User: The target is a DUF3253 domain-containing protein from Asticcacaulis.

Target sequence: MANPVEELIVELLTELGDKETLSPNQVAKTINAENWRRQLPQVRAAIGQLVEAGRIEVVRKGKVVAFDGIRGIWRIRLAGAA

Starting antibody Fv, each chain numbered sequentially: VH: QVQLTESGPGLVAPSQSLSITCTVSGFSLSKYMMHWVRQPPGKGLEWLVVINDVGQKSYNSALKSRLSISKDNSKSQVFLKMNSLQTDDTAMYYCARGLPLSYWGQGTTLTVSS VL: DIELTQSPATLSVTPGDSVSLSCRASQSIYSFLHWYQQKSHESPRLLIKYAIESMSGIPSRFSGSGSGTDFTLSINSVETEDFGMYFCQQSFSSVSTFGGGTKLEIK

The two are predicted to dock like this:
């Protein structure tokens, strides 16, 4: 099984729909609303694992982009949406 | 409408195997986690097993050697098998969707008795 | 496995009372804690997910709080329809577990 943050990400995206995107910050806030910034490293790690497994993709301005080394504002969605 | 319906044998002798089917409608099994949970009469809930959207599985640690889960996405069915039944396996068996468990079937009763 | 200890085992109250139900985890589970209600002869119903998030259609008198190891389900002004069993569940581990339950009953 994927770790709990990976499964949370997949569940949130599934509830949103195939083409909808989700912010990493929203995932972090679900894990711990008060201290959500402290959750961002594990959220980023889980996103990396899900991208590597082909389960999600990273998007910026509607385009799939590489996750490795990415900076700035980006979102995630279920893989195969396009 | 999301629906989950369990079906099973009702009565089974000790040492036999249990096979229960959860038939679902209103959603695709290829997109959601499915769980089995049981409840002995008058007792609490015991989580048994999960299969996720991509077929990965996790099992109750105490029951792992006796449990298996599988699914057939095209038939909208999830299957639970439990070997080596004993009387304390008597319970209501539920299937449920999601994490957390937002949709539940009505359950099917298993009685393990001679 | 992660153990969830619910207390008290039974709460006897009069309708209109406010109550709190406790769930304690044997290790930190962050906010991966969910609350269910089960009335007599019914399947469980998810009330609260991720410690604090109320499900759609759940009366506002129900609320969840806590993170880490200590979690609380609060019911303000219990109504007769609220009597039944309440269970917590953790989803932090790939091996999920339920607490033993709290029975809410009429005094």
């Amino acid at each position: 099984m994927a770790n709990p943050v990976e499964e949370l990400i997949v569940e949130l995206l599934t509830e949103l729909g195939d083409k909808e995107t989700l912010s990493p910050n929203q995932v972090a806030k679900t894990i711990n609303a008060e201290n959500w910034r402290r959750q961002l490293p594990q959220v980023r790690a889980a996103i990396g694992q899900l991208v590597e497994a082909g389960r999600i993709e990273v998007v910026r301005k509607g385009k799939v982009v590489a996750f490795d080394g990415i900076r700035g504002i980006w979102r995630i969605r279920l893989a195969g949406a396009a | 409408q999301v629906q989950l319906t369990e079906s099973g044998p009702g009565l089974v002798a000790p040492s036999q195997s249990l096979s229960i089917t959860c038939t679902v409608s209103g959603f695709s099994l290829s997109k959601y986690m499915m769980h089995w949970v049981r409840q002995p009469p008058g007792k609490g809930l015991e989580w048994l097993v999960v299969i996720n959207d991509v077929g990965q599985k996790s099992y109750n640690s105490a029951l792992k050697s006796r449990l298996s889960i599988s699914k057939d996405n095209s038939k909208s069915q999830v299957f639970l098998k439990m070997n080596s039944l004993q009387t304390d396996d008597t319970a209501m068996y539920y299937c449920a969707r999601g994490l957390p468990l937002s949709y539940w079937g009505q359950g099917t009763t298993l009685t393990v008795s001679s | 496995d992660i153990e969830l200890t619910q207390s008290p085992a039974t709460l006897s109250v009069t309708p209109g009372d406010s109550v709190s139900l406790s769930c304690r985890a044997s290790q930190s589970i962050y906010s991966f804690l969910h609350w269910y209600q089960q009335k007599s002869h019914e399947s469980p119903r998810l009330l609260i997910k991720y410690a604090i998030e109320s499900m759609s259609g759940i009366p506002s008198r129900f609320s969840g709080s806590g993170s880490g190891t200590d979690f609380t389900l609060s019911i303000n002004s219990v109504e007769t329809e609220d009597f039944g069993m309440y269970f917590c569940q953790q989803s932090f581990s790939s091996v999920s577990t339920f607490g033993g339950g709290t029975k809410l009953e009429i005094k």

Reply: All structures and effects here come from computation rather than experiment.

User: The first trial combines light-chain K49N and S94F. Framework residue K49 forms a salt bridge with target E15, and S94 rests against target M1. Does this bring about stronger binding than the starting design's?

Reply: No, predicted binding weakens greatly, and no reliable pose emerges. Asparagine gives up the charge pairing and phenylalanine may crowd target M1, so either could be responsible. The starting design remains the parent, the one to beat.

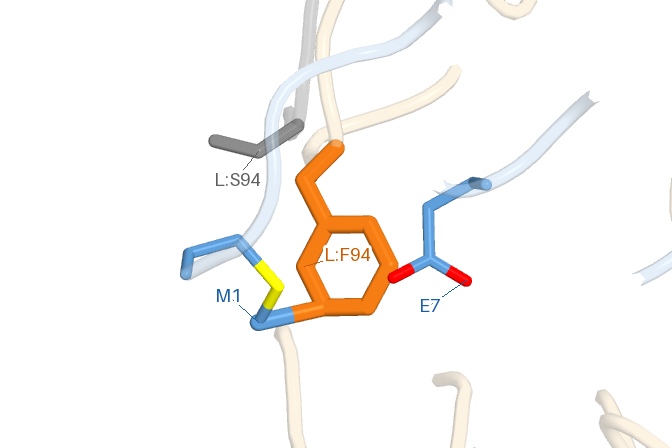
Light-chain S94F is shown with target M1 and E7, with the old side chain gray, the new one orange and target residues blue. Only one of the repeated predictions is pictured each time, with dashes for its possible hydrogen bonds; the text goes by what most predictions agree on, which may be fewer bonds.

User: Heavy-chain Y32, in CDR-H1, lies against target T14. Is the Y32W variant a stronger binder than the parent?

Reply: Yes, it is predicted to be stronger, and becomes the parent. Tryptophan spans target E11, T14 and E15, and heavy-chain L99 gains a backbone hydrogen bond to target E11. The larger ring probably covers more of this helix face.

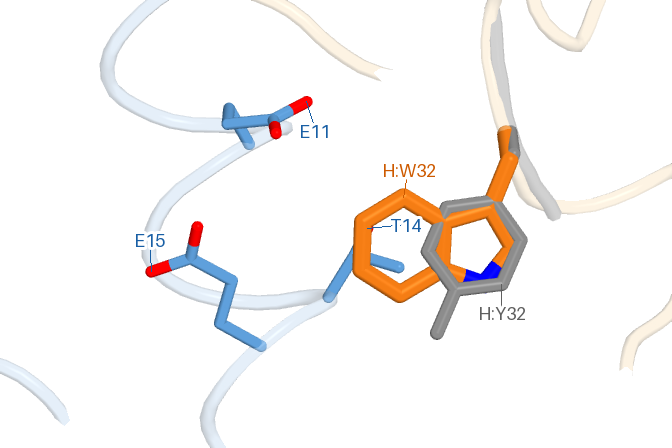
Heavy-chain Y32W is shown with target E11, T14 and E15.

User: Next come heavy-chain D53M and L99N with light-chain Y30N. D53 pairs with target R55 but sits near the like-charged target E7, L99 has that backbone bond, and Y30 contacts target I31. Would this variant bind better or worse?

Reply: Worse, by prediction. Methionine trades the salt bridge for contact with target V10, both asparagines keep their predecessors' partners, and light-chain F92 leaves target P4. The lost charge pair may outweigh any relief from repulsion, though no replacement is isolated.

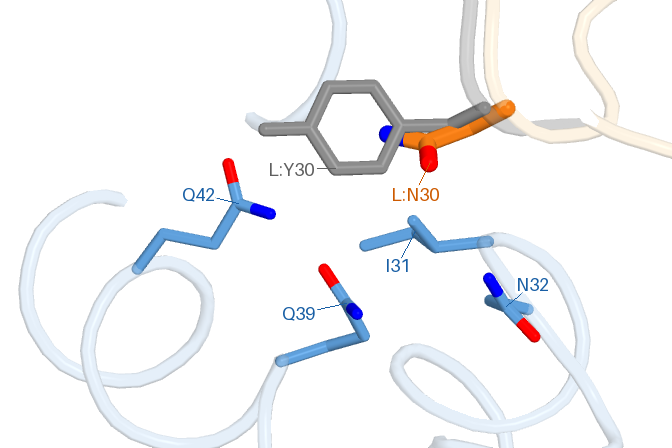
Light-chain Y30N is shown with target I31, N32, Q39 and Q42.

User: Heavy-chain V54 leans on target R55, while heavy-chain S58 and G98 graze target M1 and E11, respectively. Do V54Y, S58V and G98K together disrupt association?

Reply: Yes, modelled association is severely disrupted, leaving no dependable pose. All three add bulk, so crowding is plausible.

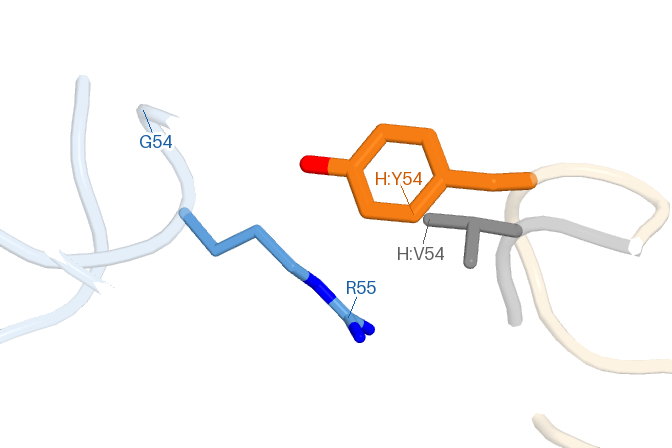
Heavy-chain V54Y is shown with target G54 and R55.

User: Consider heavy-chain W32H with light-chain Y30F and S91F. W32 covers target E11, T14 and E15, Y30 meets target I31, and S91 brushes target P4. Does this variant show enhanced affinity?

Reply: No, predicted affinity is diminished. Histidine only skims target T14, and the heavy-chain L99 backbone bond gives way to packing. Light-chain F30 adds target Q39, while F91 makes only faint contacts. Shrinking the tryptophan is a likely cost, though the other replacements may contribute.

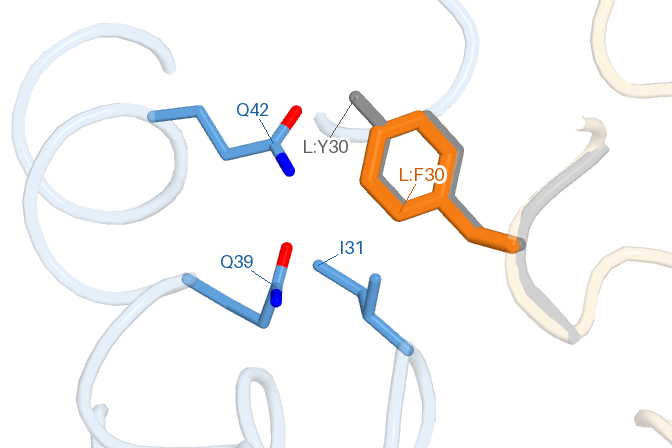
Light-chain Y30F is shown with target I31, Q39 and Q42.

User: Heavy-chain L99, in CDR-H3, bonds to target E11 through its backbone. Does L99F alone bring about stronger binding?

Reply: No, computed binding matches the parent's, so the replacement is not kept. The hydrogen bond persists, and the ring adds no evident contact here.

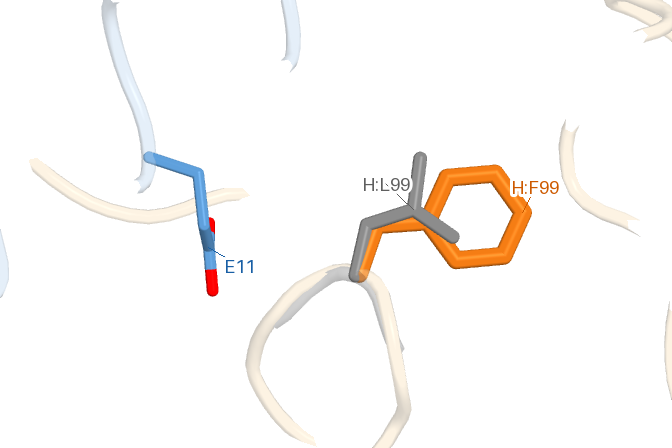
Heavy-chain L99F is shown with target E11.

User: Heavy-chain N52, in CDR-H2, contacts target M1 and hydrogen-bonds to target E7. Is N52P a stronger binder?

Reply: No, it is predicted to be far weaker, with no credible pose. Proline cannot donate that hydrogen bond and restricts the backbone, so it may both remove an anchor and distort the loop.

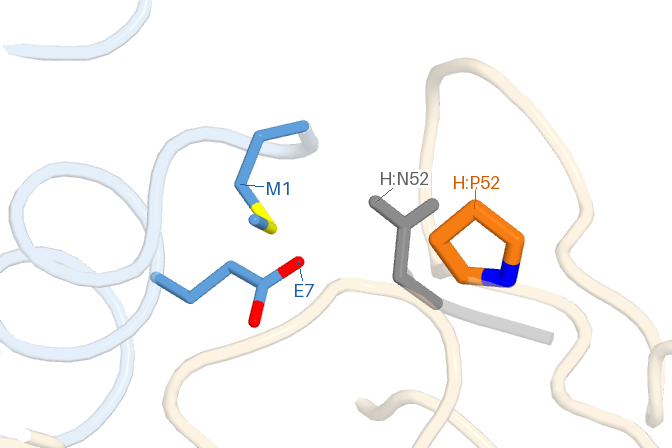
Heavy-chain N52P is shown with target M1 and E7.

User: Another trial joins heavy-chain S58P with light-chain F32I and F92L. S58 grazes target M1, F32 nestles against target P4, L8 and I31, and F92 touches target P4. Would it bind better or worse?

Reply: Much worse in the prediction, which finds no trustworthy pose. Smaller side chains may cover this hydrophobic patch poorly, or proline may disturb the heavy chain.

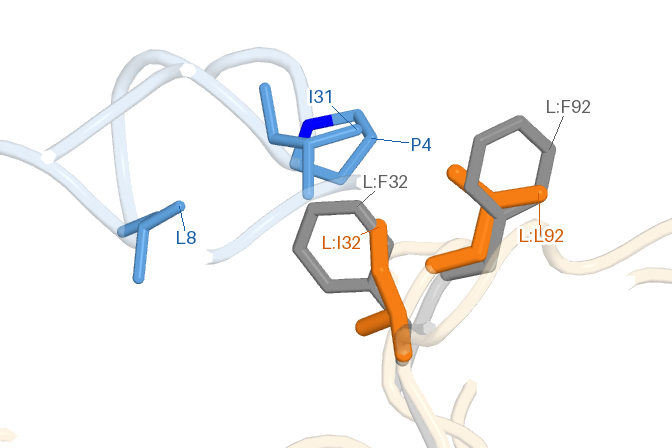
Light-chain F32I and F92L are shown with target P4, L8 and I31, the variant laid onto the parent's pose.

User: What about heavy-chain M33Q and L99F with light-chain V95T? M33 skims target M1 and E7, L99 bonds to target E11, and V95 has no steady contact. Do they disrupt association?

Reply: No, association is predicted to be promoted, and all three enter the parent. Heavy-chain Q33 hydrogen-bonds to target E7, F99 keeps the backbone bond, and light-chain T95 makes no lasting contact. Since L99F alone is neutral, an amide donor facing the carboxylate is the likeliest explanation, though M33Q is not tested separately.

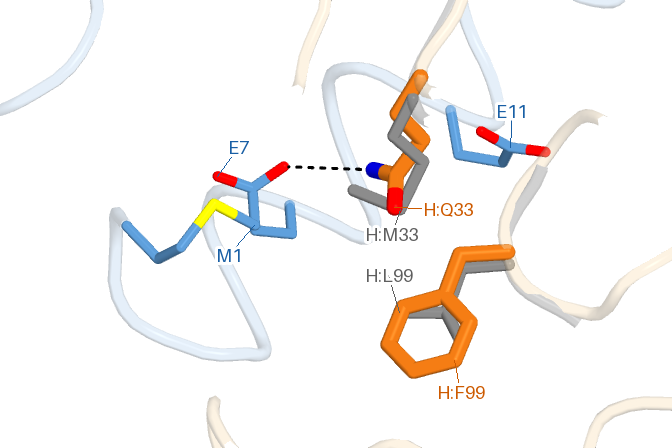
Heavy-chain M33Q and L99F are shown with target M1, E7 and E11.

User: Heavy-chain K31 forms a salt bridge with target D18, heavy-chain S58 meets target M1, and heavy-chain F99 bonds to target E11. Does combining K31L, S58F and F99I enhance affinity?

Reply: No, predicted affinity is sharply diminished, and the pose becomes uncertain. Possible causes include the lost charge pair, a bulky ring beside target M1, and a branched side chain straining CDR-H3.

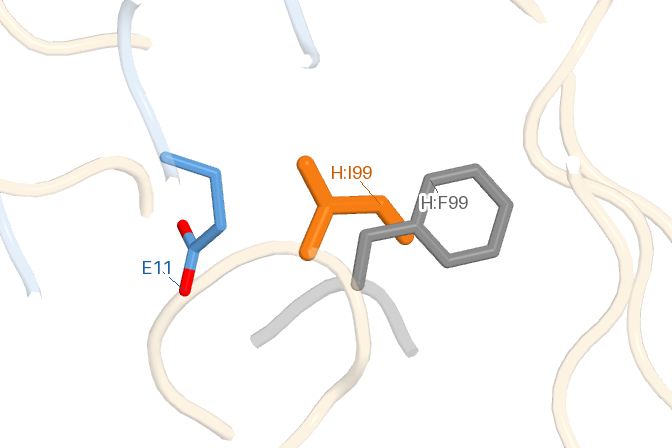
Heavy-chain F99I is shown with target E11.

User: Light-chain E53, in CDR-L2, just reaches target T30, and light-chain S91, in CDR-L3, brushes target P4. Do E53Q and S91N bring about stronger binding?

Reply: Yes, much stronger binding is predicted, and both are carried forward. Their own contacts stay marginal and do not explain the gain. Elsewhere, heavy-chain Q56 bonds to the target A2 backbone, and heavy-chain F99 gains packing against target P4 and E7. Removing a negative charge facing an acidic target may help, as may a subtle reseating of the loops.

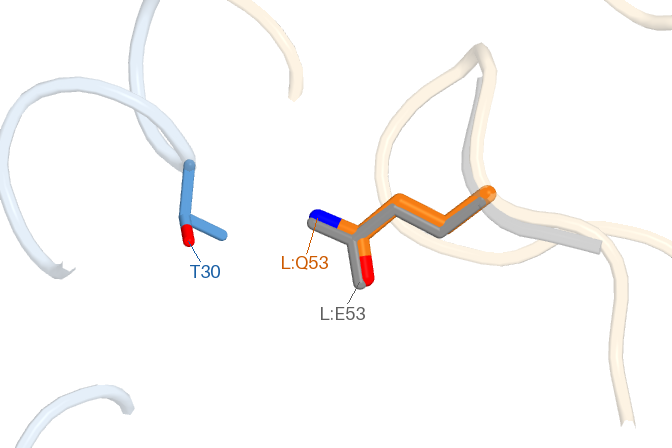
Light-chain E53Q is shown with target T30.

User: Now take heavy-chain W32Y and F99L with light-chain Q53E. W32 spans target E11, T14 and E15; F99 contacts target P4, E7, L8 and E11; Q53 grazes target T30. Is this variant a stronger binder?

Reply: No, far weaker in the model. Tyrosine retains only target T14, while leucine keeps target E7 and E11 but loses the backbone bond. Glutamate restores a negative charge. Reduced coverage of the helix probably matters, and F99 may count for more in this parent than earlier, but the effects cannot be separated.

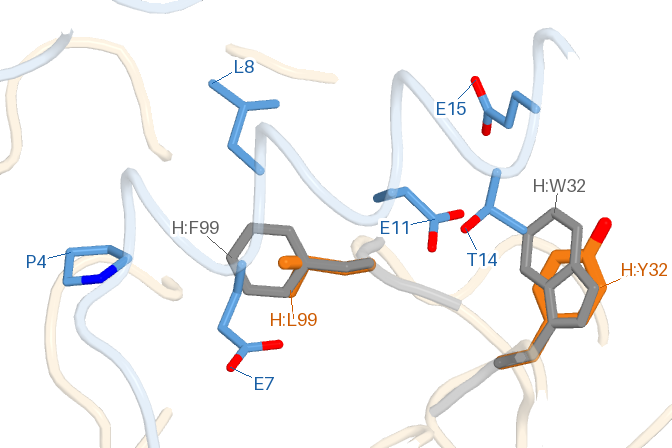
Heavy-chain F99L and W32Y are shown with target P4, E7, L8, E11, T14 and E15.

User: Light-chain S31, in CDR-L1, hydrogen-bonds to the target I31 backbone through both its side chain and its backbone. Would S31N bind better or worse?

Reply: Neither; predicted binding is about the same, and the parent stands. The bond between backbones survives, while packing against target I31 replaces the side-chain bond, apparently an even exchange.

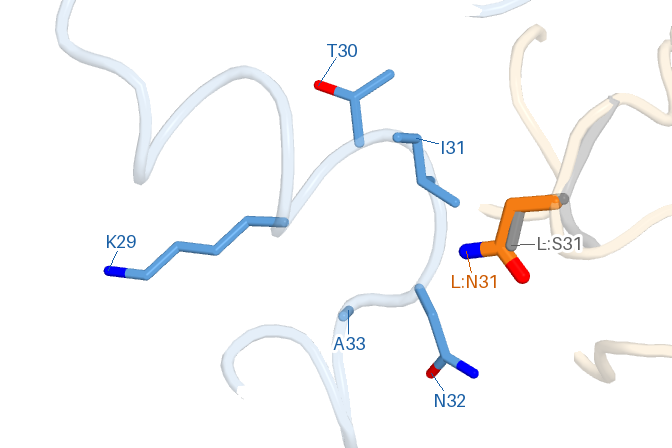
Light-chain S31N is shown with target K29, T30, I31, N32 and A33.

User: Heavy-chain S58 touches target M1, heavy-chain G98 skims target E11, and heavy-chain F99 covers target P4, E7, L8 and E11. Do S58N, G98S and F99Q disrupt association?

Reply: Yes, severely, according to the prediction. Asparagine keeps target M1 and serine bonds to target E11, but glutamine retains only packing against E11, without the backbone bond. Heavy-chain W32 also loses target E11, and heavy-chain Q56 loses target A2. The new hydrogen bond seemingly cannot offset these losses.

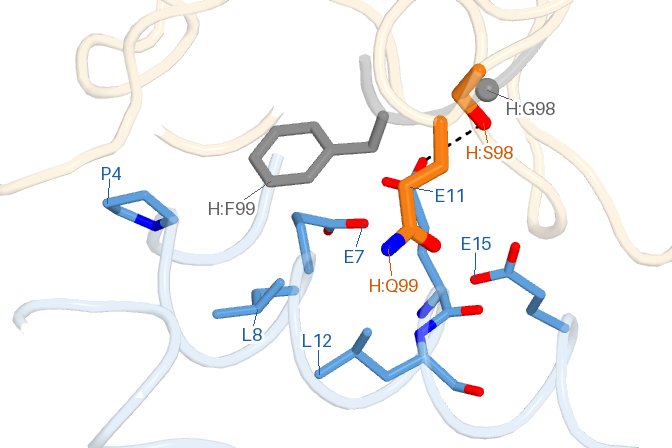
Heavy-chain F99Q and G98S are shown with target P4, E7, L8, E11, L12 and E15.

User: Heavy-chain S58 rests against target M1. Does S58A alone show enhanced affinity?

Reply: No, predicted affinity is comparable, so serine stays. Alanine keeps the contact, and light-chain S94 also reaches target M1. The hydroxyl appears dispensable.

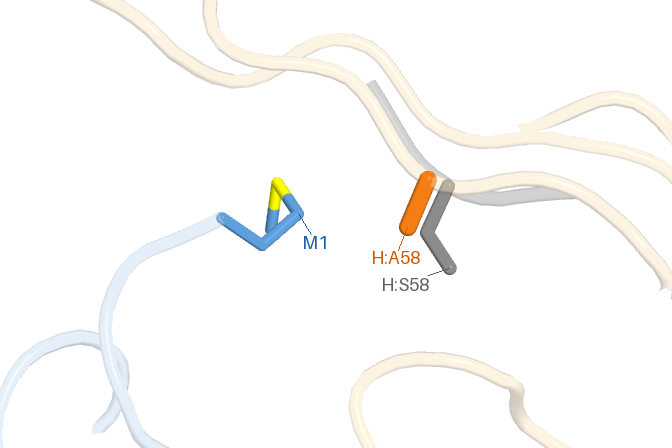
Heavy-chain S58A is shown with target M1.

User: Which design is best overall?

Reply: It carries heavy-chain Y32W, M33Q and L99F with light-chain E53Q, S91N and V95T. It is predicted to bind far better than the start, with a confidently modelled interface.

Its sequence is: VH: QVQLTESGPGLVAPSQSLSITCTVSGFSLSKWQMHWVRQPPGKGLEWLVVINDVGQKSYNSALKSRLSISKDNSKSQVFLKMNSLQTDDTAMYYCARGFPLSYWGQGTTLTVSS VL: DIELTQSPATLSVTPGDSVSLSCRASQSIYSFLHWYQQKSHESPRLLIKYAIQSMSGIPSRFSGSGSGTDFTLSINSVETEDFGMYFCQQNFSSTSTFGGGTKLEIK

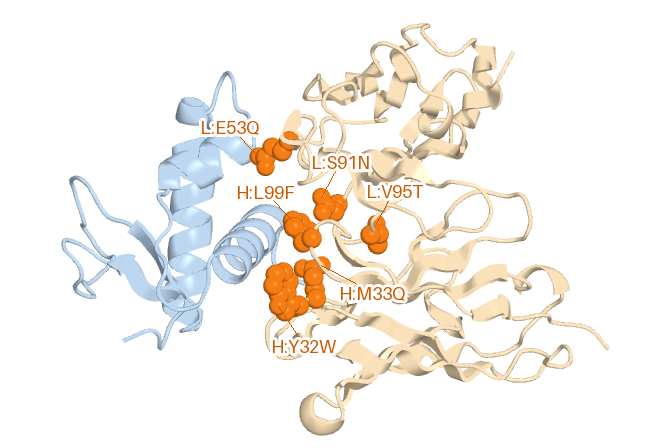
The whole final complex is shown with the target pale blue, the binder pale orange and side chains that differ from the start as orange spheres.

User: What does this target want from a binder?

Reply: The predictions favor broad aromatic coverage of its first helix: heavy-chain W32 over target E11, T14 and E15, and heavy-chain F99 over target P4, E7, L8 and E11, with its backbone bond intact. Light-chain Y30, F32, Y50 and F92 cover the neighboring patch of target P4, L8, T30 and I31.

They also favor amide donors at heavy-chain 33 and 52 for target E7, and keeping the salt bridges: heavy-chain K31 to target D18, heavy-chain D53 to target R55, and light-chain K49 to target E15. Light-chain Q53 and N91 are favored as a pair. Heavy-chain 58 tolerates serine or alanine, and light-chain 31 serine or asparagine.

The clearest thing to avoid is proline at heavy-chain 52. Shrinking the central aromatics, removing salt bridges, and adding bulk near target M1 or at heavy-chain 98 also look unfavorable, though that evidence comes from combined replacements.